User: A phenylalanine sits on a loop beside a largely hydrophobic stretch of sheet in my target, a SnoaL-like domain-containing protein from Actinomycetes. How does this 64-residue minibinder meet it?

Target: MSTQLTQERVLAAYEALGSGDPAVIGQYWDADMTWLAAGDGRVSGVHKGIDGFLGFMKTMGEVTGGSLAMERTGLLVGEDLAVVLTHNTAHRADDPSTTLSIDEVHYLRWRDGKIVEGKGAMFGDGTGEFSRFVG

Starting binder: MSKKELAKELMKEIIKRMRKSGNFSPFAIYEAVNQLRKKGFFSEEELIEAAEDALEDYEKEEEQ

Co-folded model of the target and the binder:
Amino acid sequence: MSTQLTQERVLAAYEALGSGDPAVIGQYWDADMTWLAAGDGRVSGVHKGIDGFLGFMKTMGEVTGGSLAMERTGLLVGEDLAVVLTHNTAHRADDPSTTLSIDEVHYLRWRDGKIVEGKGAMFGDGTGEFSRFVG
Amino acid sequence: MSKKELAKELMKEIIKRMRKSGNFSPFAIYEAVNQLRKKGFFSEEELIEAAEDALEDYEKEEEQ
């Protein structure tokens, strides 16, 4: 595949993830990809494979009662690394007065047209806030 | 874009958010550099240079 990584491809990968369809997701996310979730809470650490990553996302959906909102505020594309900047807001399903409002950076390493490694980073006290929010 | 330009644009966006939130300081920049270098995609030297270039650009924008 003669490919320069593009903004369109990165956006399509996020759309595929949102579909929930493993066949569609697998076109952009390598089956053995890893995701490093920031912090030191119960979801923090390395989630292995597409199934592990989807499990992490399912847990976040349960914690937030579906309130997690992601605004993509920047998209930077290099040769084999994409950097996506977001502002994420949420509240706890079990205590809506407990809220999250953080800036994140997603590092996405690409190989052979698919994401093989993702890492989240947060700045200021964002990692601590995320860890406390999730518990 | 090149790796150097990617690092510069990343630091520009981070500094922009620091200014918007009122958390802009030398400590915040060093913390961001440290968190980013730990992920292994950029070296400390690349990120410091990127931050310096980004601050130069902000100085030019403020003069306009």

Expert: That residue is target Phe123, and the binder reaches it with Ile14, Ala32 and Leu36. From the binder's first helix, Leu6, Glu9, Leu10 and Arg17 lie along the sheet, while its Lys39, Phe41 and Phe42 gather around target Tyr107. All structures and outcomes here are computed predictions, untested by experiment.

User: What does Glu9→Tyr + Lys39→Leu do to the binder?

Expert: The variant ranks lower than the start. Glu9 rested on target Leu76, while Lys39 lay against target Tyr107, Lys119 and Ala121 and hydrogen-bonded to the Gly120 backbone. The model cannot place the variant reliably, so its contacts are unknown, and neither mutation can be blamed alone.

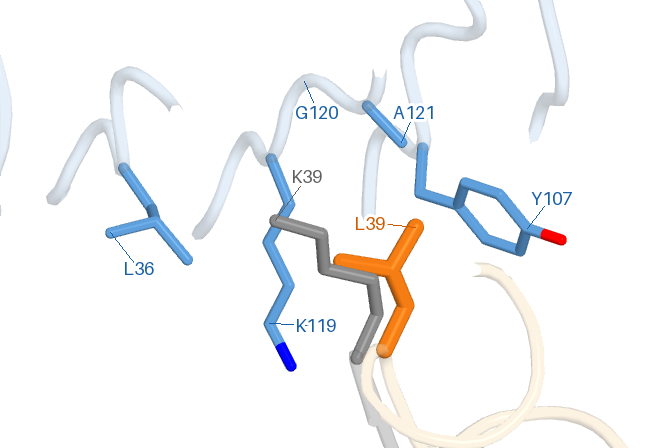
Lys39→Leu, with the old side chain gray, the new one orange, and target residues including Tyr107, Lys119 and Ala121 blue. Dashes in these pictures mark polar contacts in a single prediction; the description keeps to bonds found in a majority of the models.

User: And Leu6→Trp + Gln35→Pro?

Expert: The pair is predicted to be harmful. Leu6 nestled among target Leu76, Leu81 and Val83, whereas Gln35 only grazed Met122. No dependable pose emerges, but tryptophan may crowd that patch, and proline may distort the second helix.

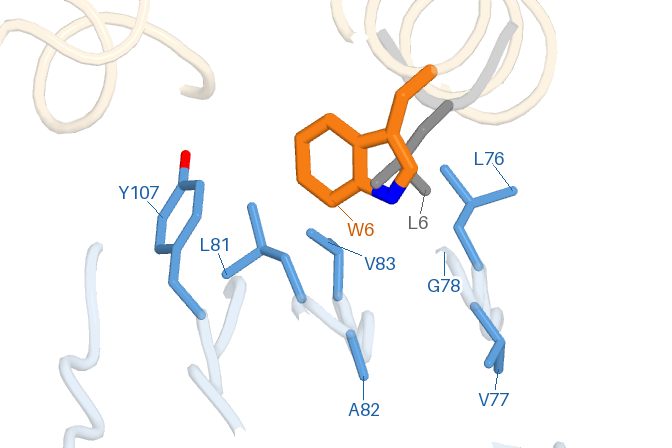
Leu6→Trp near target Leu76, Leu81 and Val83.

User: What about Leu6→Phe + Phe41→Leu?

Expert: Computed binding goes down, and the placement is again uncertain. A ring replaces the leucine facing the sheet, while the binder's loop loses the ring that touched target Leu81, Tyr107, Arg109 and Lys119. Either change could be responsible.

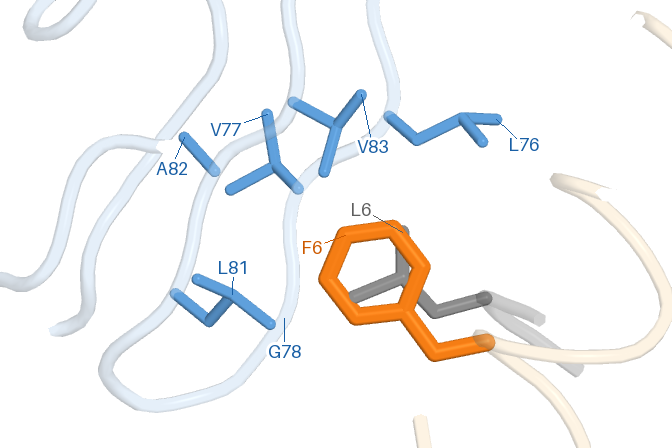
Leu6→Phe beside target Leu76, Leu81 and Val83.

User: How does Leu36→Glu + Phe41→Ala fare?

Expert: It is less likely to bind, by the model, which finds no convincing arrangement. Binder Leu36 touched target Tyr107 and Phe123, and Phe41 also covered Tyr107. Adding a charge and removing a ring probably strips hydrophobic cover from this area.

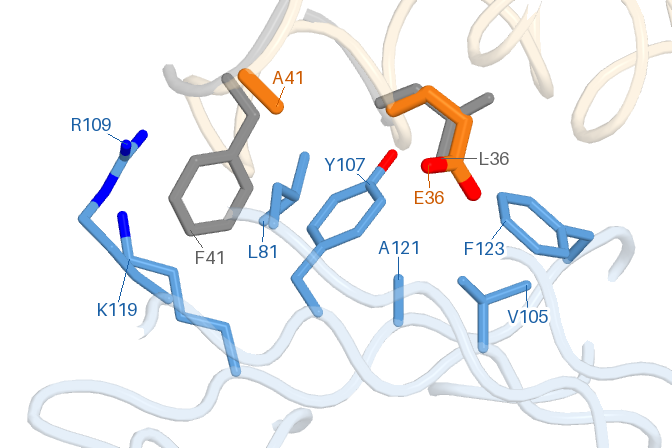
Leu36→Glu + Phe41→Ala laid onto the earlier design's pose, with target Val105, Tyr107 and Phe123.

User: What happens with Lys39→Ala?

Expert: The modelled interface improves, and this becomes the parent sequence. Alanine gives up the lysine's side-chain contacts but keeps the backbone hydrogen bond to target Lys119, which binder Gly40 now also bonds. Binder Leu6 shifts from target Val83 toward Val77 and Gly78, and binder Leu10 and Leu36 leave Tyr107. Removing a long, positive side chain beside Lys119 may let the binder settle more comfortably.

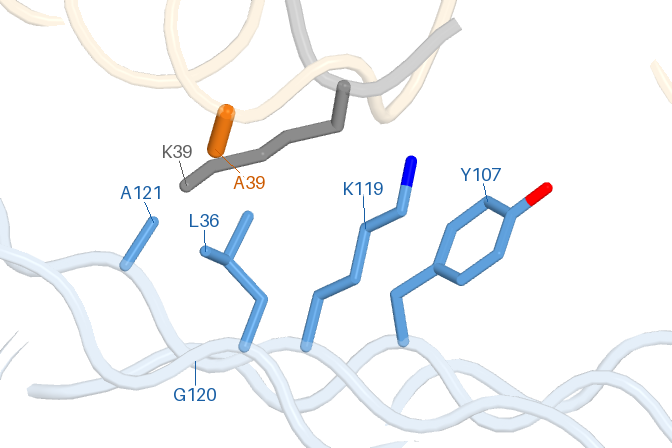
Lys39→Ala with target Tyr107, Lys119, Gly120 and Ala121.

User: And Asn23→Lys?

Expert: It ranks higher and is carried forward. Neither side chain holds a steady target contact from this binder loop at this stage, so the contacts do not explain the gain.

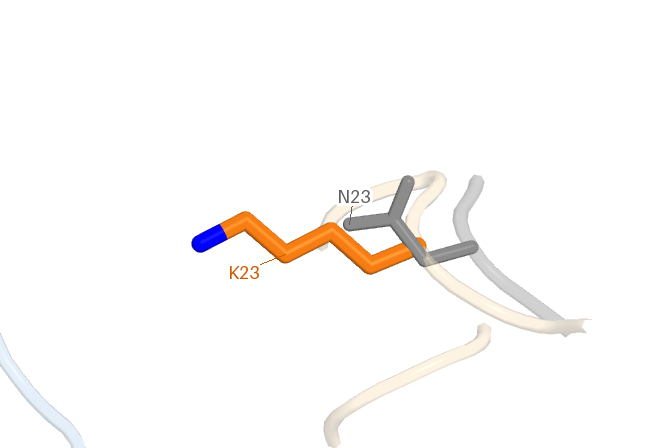
Asn23→Lys, with no target residue close enough to draw.

User: What does Glu9→Asp do?

Expert: Computed binding goes down sharply. Glu9 leaned on target Leu76, and with aspartate the model no longer settles on a pose. The shorter side chain may hold its charge too near that hydrophobic surface, and aspartate also suits helices less well.

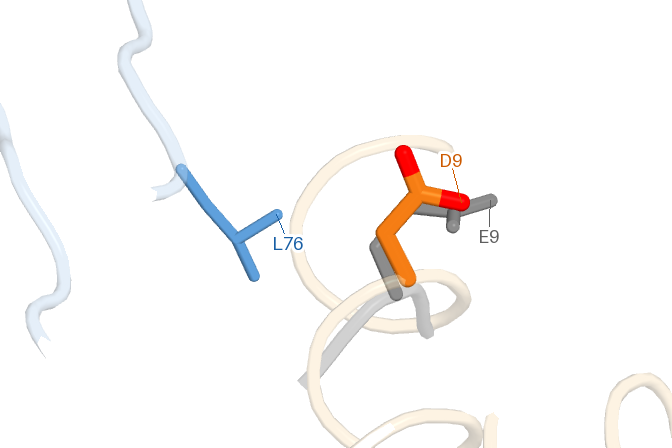
Glu9→Asp beside target Leu76.

User: How about Glu13→Leu + Phe41→Met?

Expert: Together they are predicted to be helpful, and both join the parent sequence. Glu13, in the first helix, touched target Leu85; leucine reaches Leu76 as well. Phe41 had shifted onto target Val105, His106, Tyr107, Lys119 and Ala121, and flexible methionine keeps that site, exchanging His106 for Gly120. Meanwhile, binder Arg17 leaves target Thr73 and Leu85 for a hydrogen bond to His87 and a salt bridge with Asp103. A closer hydrophobic match is plausible, though the credit cannot be divided.

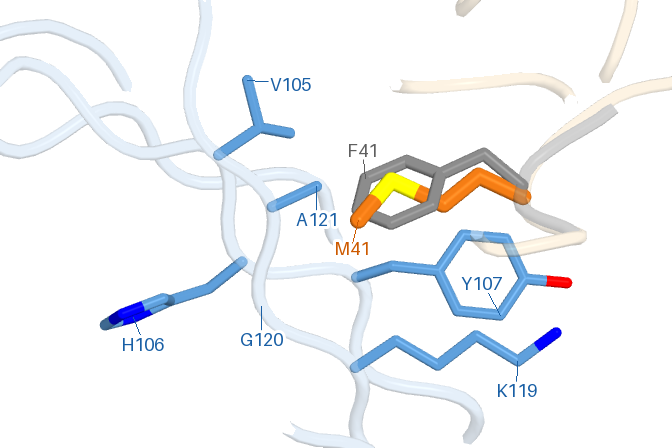
Phe41→Met among target Val105, Tyr107, Lys119 and Ala121.

User: What comes of Arg17→Phe?

Expert: The modelled interface deteriorates. The ring lies against target Thr73 and Leu85, but the arginine's bonds to His87 and Asp103 disappear, along with its contact with Phe123. This polar edge of the site seems to prefer a positive hydrogen-bond donor.

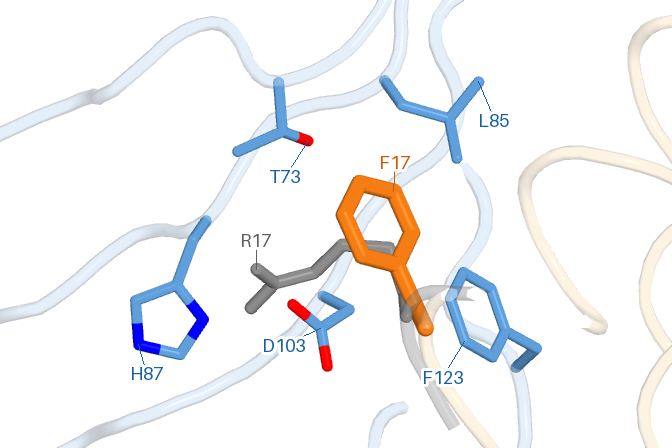
Arg17→Phe with target Thr73, Leu85, His87 and Asp103.

User: And Leu13→Met + Met18→Trp?

Expert: This variant ranks lower. Met13 retains target Leu76 and Leu85 and adds Gly74, while Trp18 keeps the old contact with target Phe123 and hydrogen-bonds to Asp103. Binder Arg17 moves from Phe123 toward Leu85. The contacts look richer and offer no clear explanation for the decline.

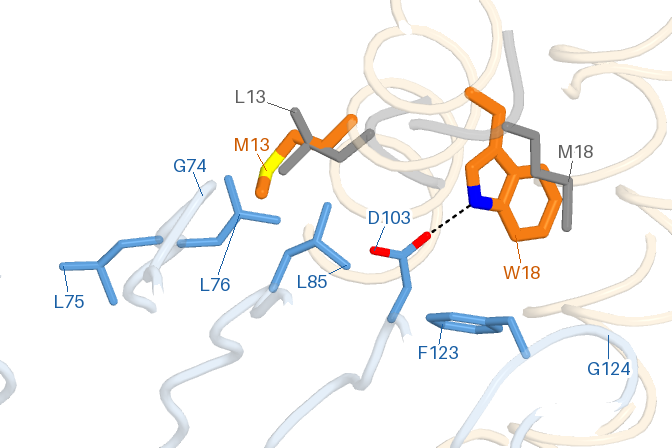
Leu13→Met + Met18→Trp near target Leu76, Leu85, Asp103 and Phe123.

User: What about Glu31→Thr + Ala39→Leu + Met41→Pro?

Expert: By the model, it is far less likely to bind. Thr31 sits closer against target Gly124, and Leu39 reaches the target's Leu36, Tyr107, Lys119 and Ala121. Pro41, however, touches only target Leu81 and Tyr107, abandoning most of the methionine's site, and binder Gly40 loses its bond to Lys119. Rigid proline may reshape the loop, though the other mutations could contribute.

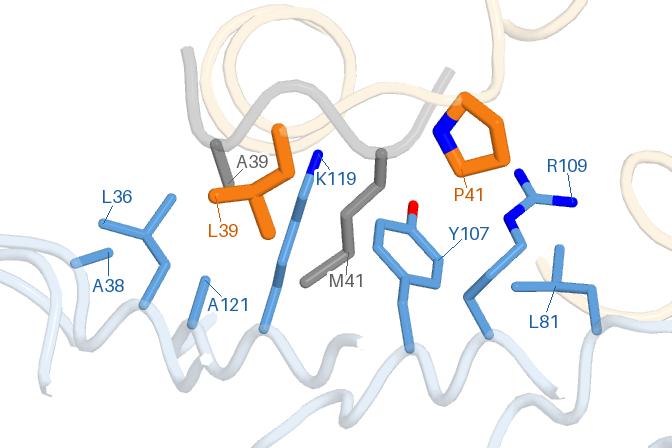
Ala39→Leu + Met41→Pro with target Leu81, Tyr107, Lys119 and Ala121.

User: How does Gln35→Asp + Glu44→Lys turn out?

Expert: Computed binding goes up, so both are kept. In the parent sequence, Gln35 hydrogen-bonded to target Thr127. Aspartate instead rests against Phe123 and bonds to the backbone of Gly124, where an amide is a natural partner for a carboxylate. Position 44, in the third helix, has no lasting target contact before or after, but an indirect contribution remains possible.

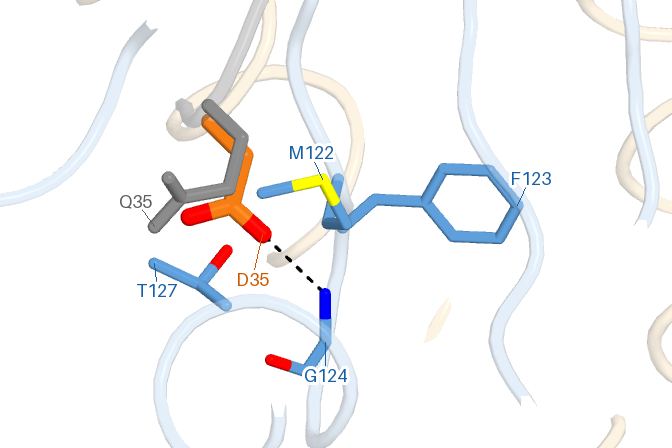
Gln35→Asp beside target Phe123, Gly124 and Thr127.

User: And Glu52→Lys?

Expert: It is predicted to be harmless, with no clear gain, and is not adopted. Neither residue engages the target from this third-helix position, which probably explains why reversing the charge matters so little.

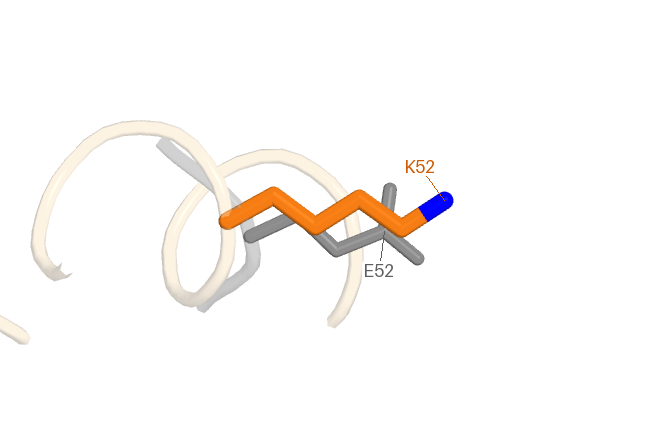
Glu52→Lys, with no target residue near enough to show.

User: What does Leu6→Ile + Lys16→Tyr + Val33→Ala do?

Expert: The variant ranks higher and becomes the parent sequence. Leu6 touched target Leu76, Val77 and Leu81; isoleucine trades Val77 for Val83. Its compact, branched shape may suit this patch better than the rings tried earlier. Positions 16 and 33 form no persistent target contact either way, yet their share in the gain cannot be excluded.

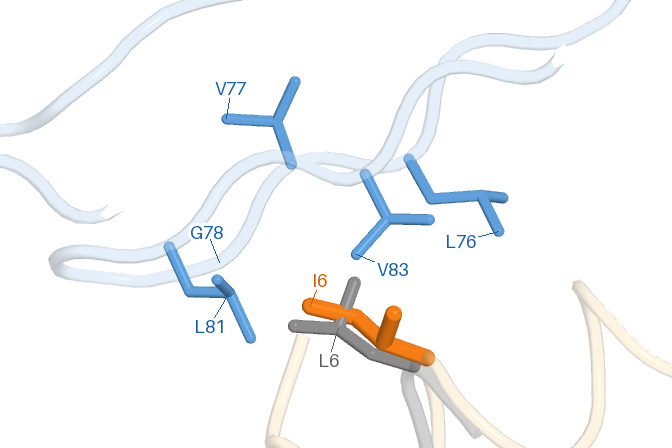
Leu6→Ile among target Leu76, Val77, Leu81 and Val83.

User: How about Ala7→Val + Glu31→Lys?

Expert: Computed binding stays about level, and the parent sequence stands. Position 7 remains off the interface, and Lys31 merely brushes target Gly124. Binder Phe42 picks up target Leu81 and Tyr107 as Ile6 lets go of Leu81, changes that may offset each other.

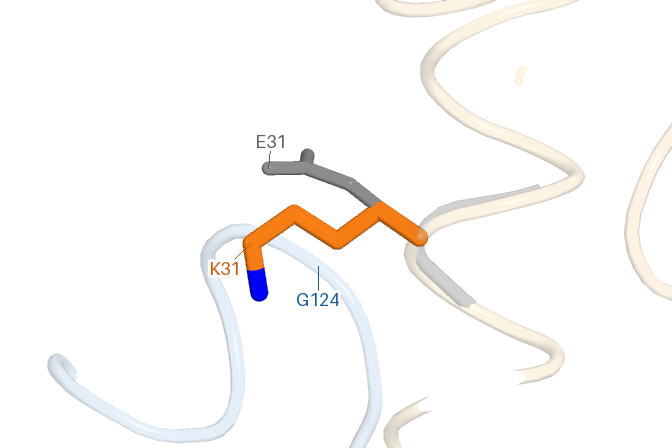
Glu31→Lys near target Gly124.

User: And Glu9→Asn + Ile48→Lys?

Expert: It ranks about the same, and neither mutation is retained. Asn9 touches target Leu76 as glutamate did, and position 48 has no steady contact. Asparagine is about as short as aspartate, so length alone seems not to explain the Glu9→Asp result. Charge placement may matter, although the parent sequence has also changed since then.

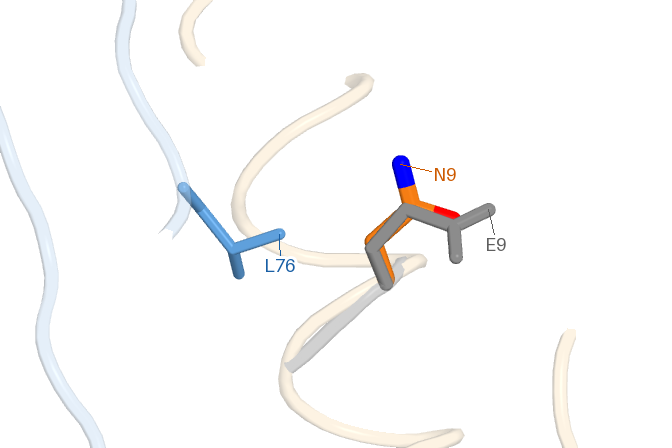
Glu9→Asn beside target Leu76.

User: What happens with Leu36→Asn in the binder?

Expert: The modelled interface deteriorates badly. Leucine pressed against target Val105, whereas asparagine only skims Val105 and Ala121. Binder Ala39 gains a backbone bond to target Lys119, but Lys23 loses a salt bridge it has by now formed with target Asp125. As with glutamate earlier, a polar group appears ill-suited to this hydrophobic spot.

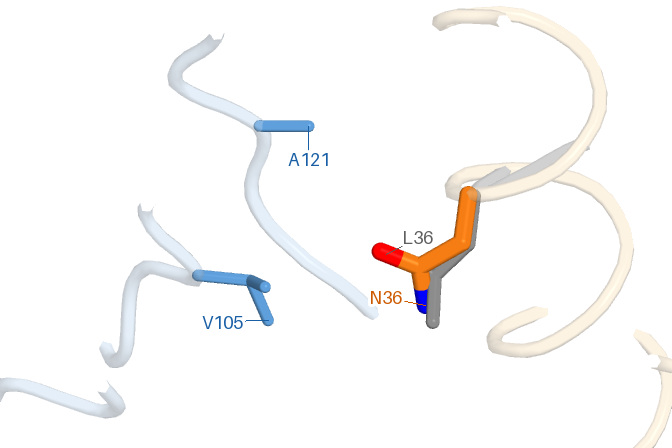
Binder Leu36→Asn with target Val105 and Ala121.

User: Which design comes out best overall?

Expert: The one carrying Leu6→Ile + Glu13→Leu + Lys16→Tyr + Asn23→Lys + Val33→Ala + Gln35→Asp + Lys39→Ala + Phe41→Met + Glu44→Lys. It ranks far higher than the start, and its interface is predicted with confidence.

Final binder: MSKKEIAKELMKLIIYRMRKSGKFSPFAIYEAANDLRKAGMFSKEELIEAAEDALEDYEKEEEQ

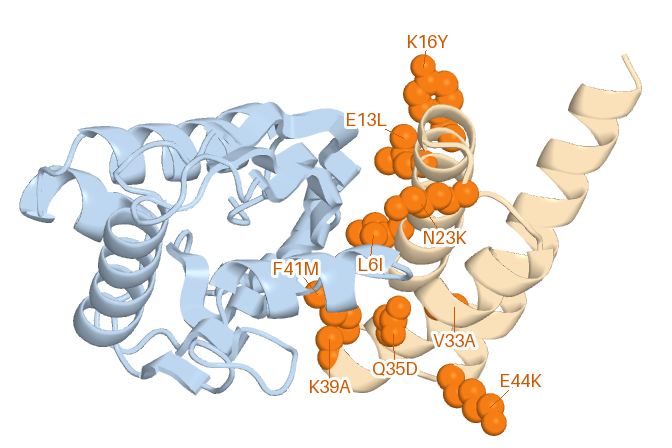
The whole final complex, with the target pale blue, the binder pale orange and side chains that differ from the start as orange spheres.

User: So what does this target want from a binder?

Expert: The predictions favor a hydrophobic center of medium-sized side chains. Binder Ile6, Leu10 and Leu13 cover the target's sheet around Leu76, Leu81 and Val83. Binder Leu36 and Met41 meet target Val105, with the methionine extending to Tyr107 and Ala121, and binder Ile14, Met18 and Ala32 surround target Phe123.

At the rim, they favor matched polar partners: binder Arg17 for target His87 and Asp103, Asp35 for the Gly124 backbone, and Lys23 for Asp125 and Glu129. A small residue suits binder position 39, next to the Gly40 backbone bond to target Lys119.

The clearest things to avoid, by the model, are a polar residue at binder position 36, aspartate at 9 and phenylalanine at 17. Aromatic rings at 6, leucine at 39 and proline at 35 or 41 are also suspect, though each appears only alongside other mutations.